The binder covers a patch of an S24 family peptidase from Pasteurella multocida, made up of the target's C-terminal strand, a short helix near its N-terminus and several nearby loops and strands. This surface mixes hydrophobic side chains with acidic and basic ones.

The target sequence is: NGEEDGGYFHIASDMLPHDIDTANLLAYLHLGDSMNPLFQDNDVLLINKLDKEIKMDFPFLLEFSGYSGVKKVSRNDFSNEYIIHSENKDFLPIYKPQNEVTIIGRVIWCSRFI

The starting design, a minibinder of 74 residues, is: MEEEKAEFILKGPPNVSDKEFYEYMKEMLKMLEEFIKEQEKKGKVVYQYNIGAYEDEDGYLIIKGRAYIKDKNQ

A model of the two together, with the target as the first chain:
Amino acid sequence: NGEEDGGYFHIASDMLPHDIDTANLLAYLHLGDSMNPLFQDNDVLLINKLDKEIKMDFPFLLEFSGYSGVKKVSRNDFSNEYIIHSENKDFLPIYKPQNEVTIIGRVIWCSRFI
Amino acid sequence: MEEEKAEFILKGPPNVSDKEFYEYMKEMLKMLEEFIKEQEKKGKVVYQYNIGAYEDEDGYLIIKGRAYIKDKNQ
Repeated sequence: NGEEDGGYFHIASDMLPHDIDTANLLAYLHLGDSMNPLFQDNDVLLINKLDKEIKMDFPFLLEFSGYSGVKKVSRNDFSNEYIIHSENKDFLPIYKPQNEVTIIGRVIWCSRFI
Repeated sequence: MEEEKAEFILKGPPNVSDKEFYEYMKEMLKMLEEFIKEQEKKGKVVYQYNIGAYEDEDGYLIIKGRAYIKDKNQ
């Protein structure tokens, strides 16, 4: 809760589902080039904290081993791991046991200032 | 009323997979990038754009893009 004071952000509600619960939305400033070209440095992303269901290659806000950020995530059911990888192919995948990763929510919206 | 803007909509099938979803997101990004280039040829600047995605009441994927535009020398 104390981390939202620096991110003032106006949501265009007509671009979101009619009955979305905005109390469970989190605005997140994306930094770096790991998700290029899908998400670029300084994009503001909207995270739905109620949607944590991991499906193939979907971007989520997540945390592990002191890292916090947006990555694409898929499951390896044979090894009980998440495969954490970037849209930018210059970044190598990271494999983590599922119990070492916190999934915060699904990315549902992107705002980009030019 | 204040701001010049352009809107873009893509409608995908129902029950789209995550892979399909991101292909549609990439298509919207491509449309917006092309739009930005066309505006620059007209002496205009896109200074912000947004992309949102959701399922409509019938389960179809809706992706909306919105670009905000100003004259380059303003």

All structures and binding effects described here come from computation, with a model scoring each interface, and none is measured. Each mutant is made from the running best and compared with it. At the outset this is the starting design, which the model cannot place on the target with confidence.

The first mutant carries E33->D in the binder's first helix, and its predicted binding is essentially unchanged. The side chain is shortened but stays acidic. Neither version docks reliably, so there are no contacts to compare.

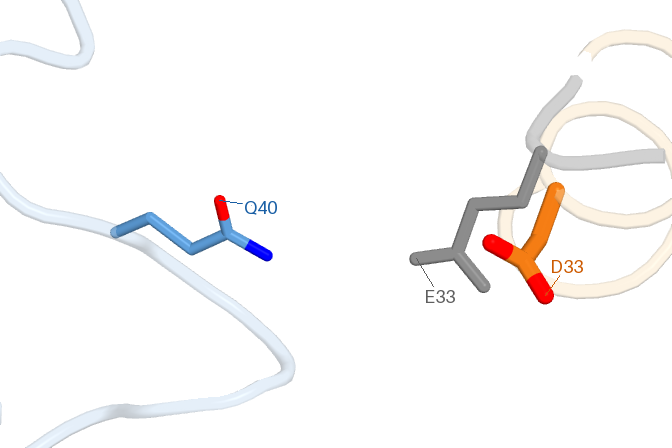
The binder's E33->D is shown near target Q40, with the old side chain in gray, the new one in orange and target residues in blue. Here and below, any dashes link polar atoms that lie close in one sampled model; the text follows the consensus of the predictions, so the two can differ.

With Y47->E in the binder's second strand, the score stays level. An aromatic ring gives way to a carboxylate, but the placement remains uncertain and the starting design is kept.

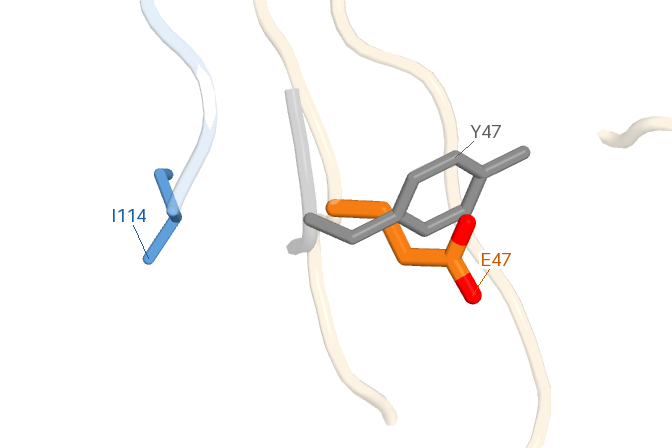
Binder substitution Y47->E is drawn with target I114.

The next mutant combines G52->W and Y54->R in the second strand with K64->L in the third, and is predicted to bind worse. It adds bulk, removes a tyrosine ring and relocates a positive charge. Without a dependable complex, the decline cannot be traced to any one change.

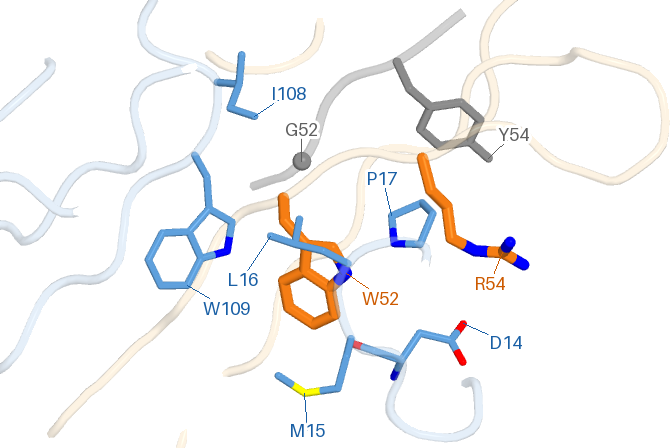
Binder substitutions G52->W and Y54->R are drawn with target D14 to P17, I108 and W109.

On its own, K64->R makes no appreciable difference to predicted binding. The third strand keeps its positive charge, and the binder still has no settled position.

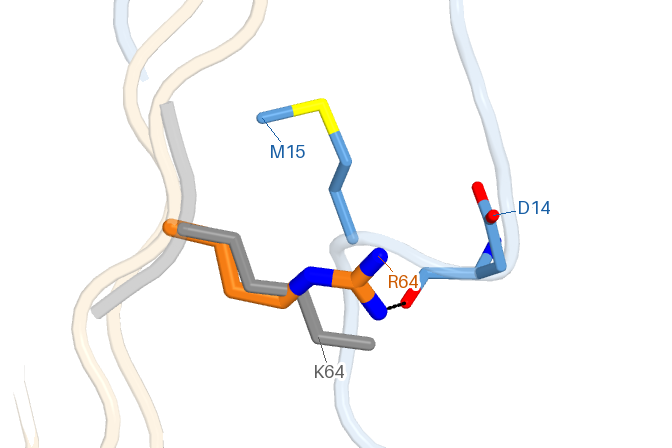
Binder substitution K64->R appears beside target D14 and M15.

Y47->W leaves the design about as likely to bind, by the model. A larger ring at this strand position does no more to define the complex than glutamate does.

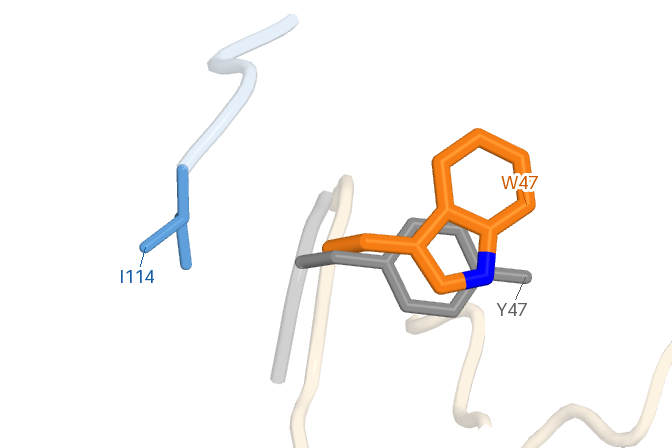
Binder substitution Y47->W is shown with target I114.

Q39->M, in the first helix, is likewise neutral by the score. Exchanging a polar amide for a hydrophobic side chain leaves the docking unresolved.

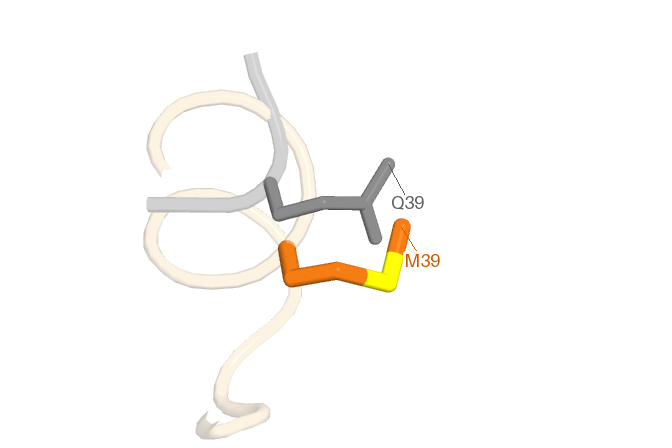
Binder substitution Q39->M is shown, with no target residue near enough to draw.

In the same helix, K26->S has no clear effect on predicted binding, and the starting design remains the running best. Ties between designs that cannot be placed say little about what a position would do in a formed interface.

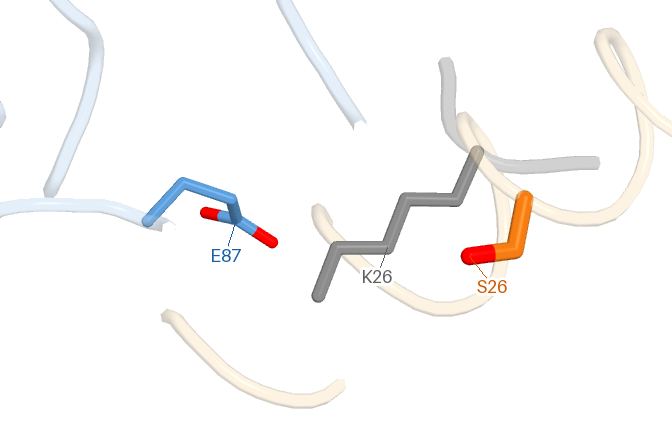
Binder substitution K26->S is drawn with target E87.

When D18->S and L29->E in the first helix are combined with N50->D in the second strand, the modelled interface improves greatly. A confident complex now emerges. The binder's S18 rests against target D57, its E29 forms a salt bridge with target R112, and its D50 lies against target W109 and S111, hydrogen bonding to both. Serine may help by removing a negative charge beside D57, while aspartate offers acceptors to the indole and hydroxyl of the target strand. This mutant alone cannot apportion the credit. All three substitutions pass into the new running best.

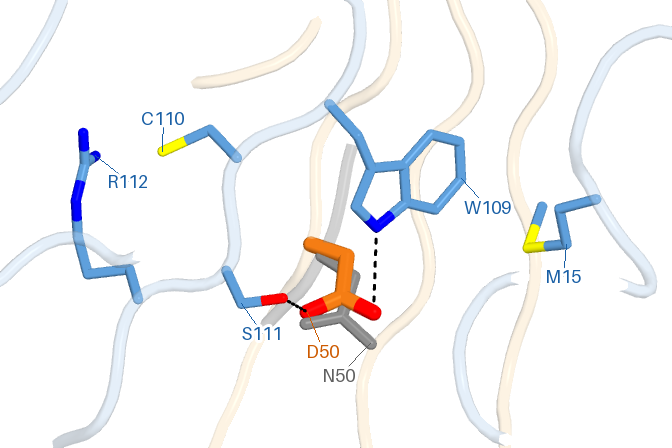
Binder substitution N50->D is shown with target M15 and W109 to R112.

A mutant with Y49->R in the second strand and K64->R and R66->A in the third is predicted to bind far worse, and can no longer be placed reliably. In the running best, binder Y49 pairs its backbone with target R112, makes a further hydrogen bond to it and lies against R112 and I114. Binder K64 touches target M15 and W109 and hydrogen bonds to the M15 backbone, while binder R66 touches M15 and forms a salt bridge with target D14. An arginine facing R112 could be repelled, and alanine cannot pair with D14, though the separate effects are unknown.

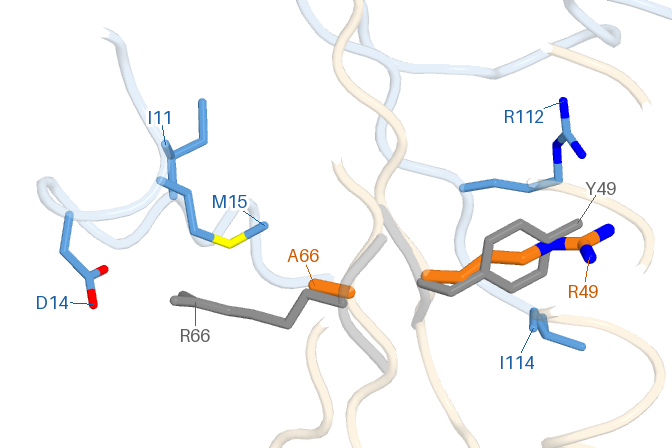
Binder substitutions Y49->R and R66->A are drawn with target I11, D14, M15, R112 and I114.

S18->N is predicted to weaken binding. The asparagine keeps the helix in contact with target D57 and even adds a hydrogen bond to it, but elsewhere binder E55 loses its salt bridge with target R106. The larger side chain may shift the binder slightly, so that a local gain costs a more distant interaction. Serine is retained.

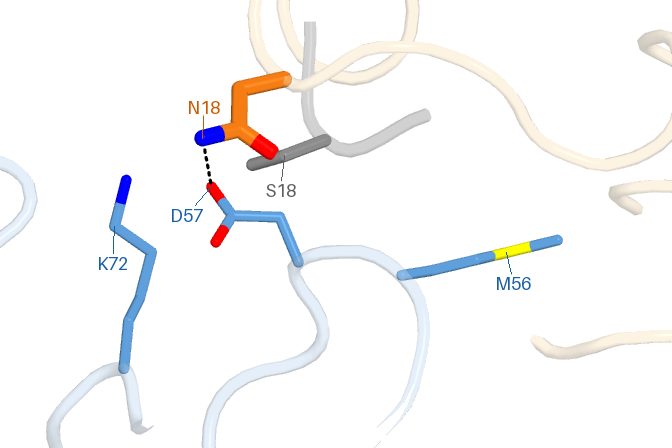
Binder substitution S18->N appears with target M56, D57 and K72.

With E29->L, which restores the original helix residue, the modelled interface improves. The salt bridge to target R112 is gone, and leucine only grazes target P37 and R112. Binder Y22, however, now settles against target L38 and K72 and hydrogen bonds to the D57 backbone. Binder E7 loses contact with target M15, binder D50 its hydrogen bond to target W109, and binder E55 a salt bridge to target K55. Better seating of the helix plausibly outweighs these losses, and the earlier gain evidently did not require glutamate. This mutant becomes the running best, carrying S18 and D50 forward.

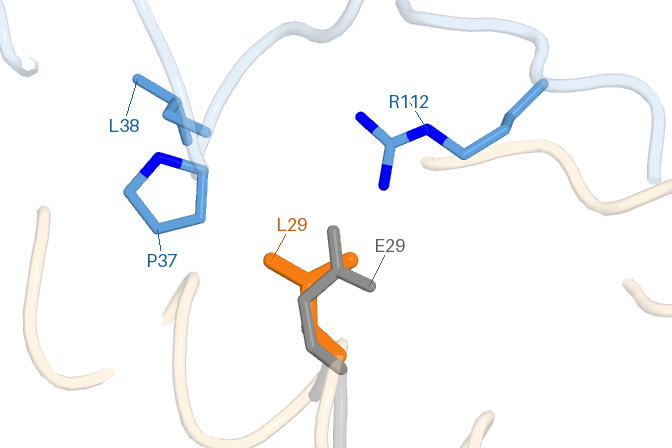
Binder substitution E29->L is shown with target P37, L38 and R112.

Y22->N in the first helix, together with I51->A and Y54->L in the second strand, makes the design much less likely to bind, by the model. The complex becomes uncertain. Before the change, binder Y22 reaches target L38, D57 and K72, binder I51 pairs its backbone with target C110, and binder Y54 covers target L16 and P17. Every replacement is smaller, so lost packing is a reasonable explanation. Alanine also favors strands less than isoleucine does, but no single substitution can be blamed.

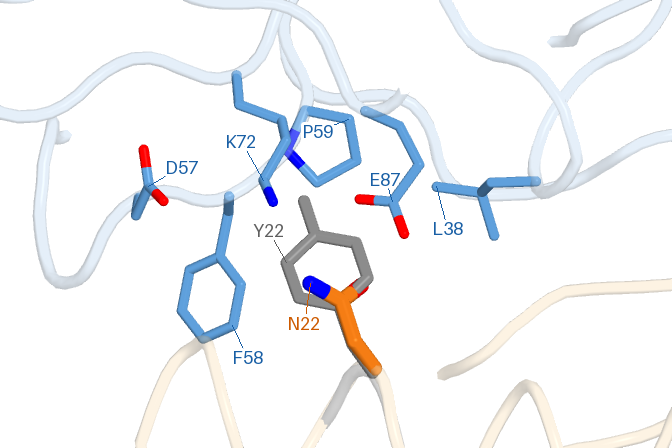
Binder substitution Y22->N, laid onto the earlier design's pose, is drawn with target L38, D57, F58, P59, K72 and E87.

The mutant bearing F21->V and L29->N in the first helix and Y54->Q in the second strand is far inferior by the score, again without a trustworthy placement. It removes the binder's F21 ring from target F58 and its Y54 ring from target L16 and P17, and puts a polar group where L29 skims target P37 and R112. The combined loss of hydrophobic surface probably matters, and valine and asparagine are also relatively poor helix formers. The running best stands.

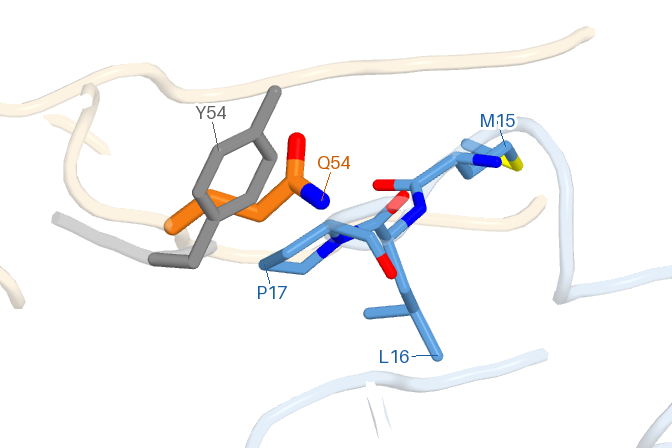
Binder substitution Y54->Q, laid onto the earlier design's pose, is shown with target M15, L16 and P17.

S18->D is predicted to weaken binding sharply. The aspartate touches target M56 and D57 and hydrogen bonds to the D57 backbone, but brings its negative charge close to that of D57. Binder Y22 leaves target L38, D57 and K72 for target E87, while binder E55 gains a contact with target M56. Repulsion probably unseats the helix, and serine is kept. This mutant differs from the start only by N50->D yet has a defined placement, suggesting that D50 helps to locate the binder.

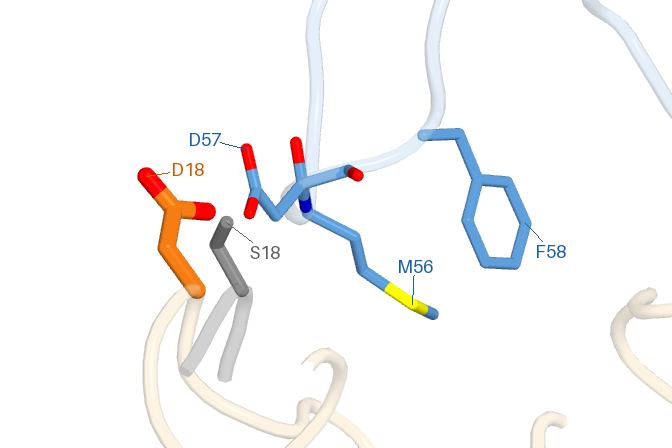
Binder substitution S18->D is drawn with target M56, D57 and F58.

I51->Y, in the second strand, is predicted to strengthen binding. Tyrosine preserves the backbone pairing with target C110, and also lies against target L38 and C110 and hydrogen bonds to the L38 backbone. Its longer, hydroxyl-tipped side chain appears to reach a loop that isoleucine cannot. Elsewhere, binder Y22 gains packing with target D57, and binder K64 regains the target's M15 backbone and W109. The design gives up a hydrogen bond from binder Q48 to target S111, contact between binder D50 and target M15, and backbone pairing between binder A53 and target I108. Y51 joins S18 and D50 in the running best.

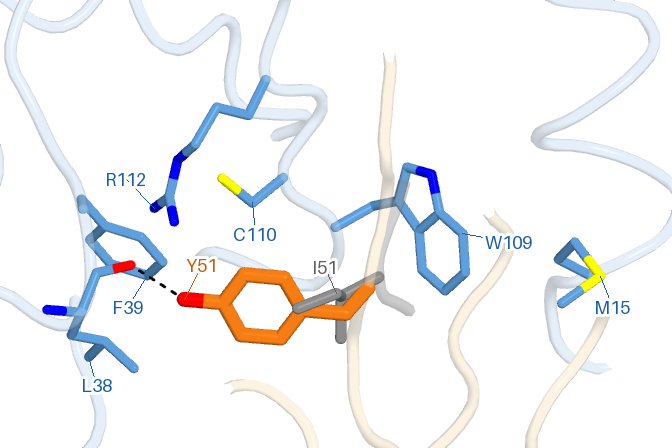
Binder substitution I51->Y is shown with target M15, L38, F39, W109, C110 and R112.

When S18->D is made in this background, the modelled interface deteriorates. Here the serine touches target M56 and D57, hydrogen bonding to D57 and to the M56 backbone. Aspartate loses those bonds and again sets like charges side by side, and binder Y22 again moves from target L38 and D57 toward E87. Taken with the asparagine mutant, this suggests that the position suits a small, uncharged side chain.

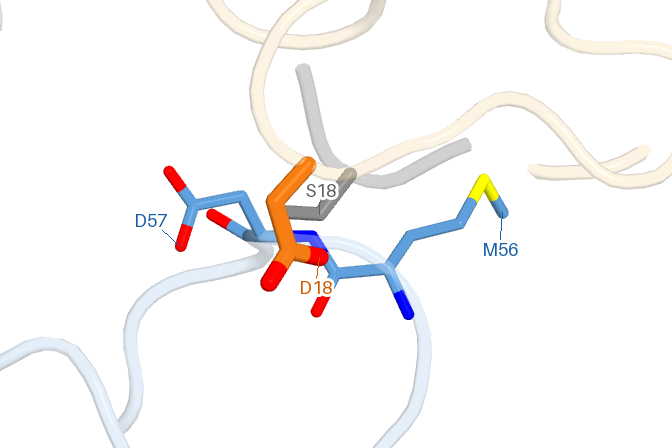
Binder substitution S18->D appears beside target M56 and D57.

The best design overall is therefore the one carrying D18->S, N50->D and I51->Y. It has a confidently modelled interface and is predicted to bind far better than the start.

Its sequence is: MEEEKAEFILKGPPNVSSKEFYEYMKEMLKMLEEFIKEQEKKGKVVYQYDYGAYEDEDGYLIIKGRAYIKDKNQ

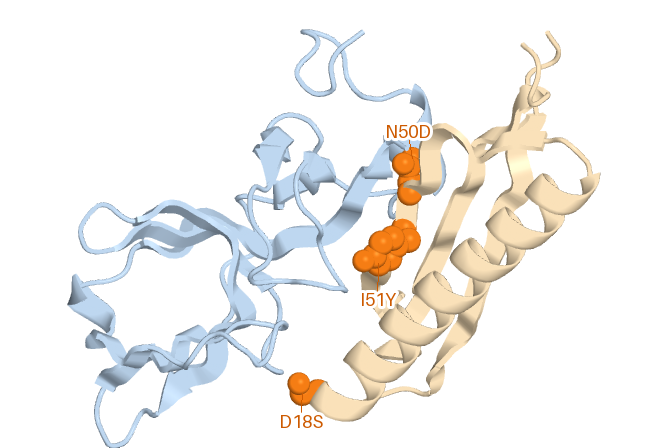
The final complex is shown with the target in pale blue, the binder in pale orange and the side chains that differ from the start as orange spheres.

The predictions favor a binder that extends the target's C-terminal strand, with the backbones of binder residues 47, 49 and 51 paired to target I114, R112 and C110. Along this strand they favor aspartate at 50, against target W109 and S111, and tyrosine at 51, reaching target L38. In the binder's helix they favor serine at 18, beside target M56 and D57, and leucine over glutamate at 29, despite the salt bridge that glutamate offers.

The best design also keeps aromatic rings at binder positions 21, 22, 49 and 54, covering target F58, L38, I114 and P17 respectively, and K64 against target M15 and W109. Binder K26, E55 and R66 complement the charges of target E87, R106 and D14. Support for these residues comes from modelled contacts and, for some, from combined mutants, so their individual importance is less certain. The predictions disfavor an acid or a larger amide at binder position 18, next to target D57, and combined changes that strip away the interface's aromatic rings or the basic partner of target D14.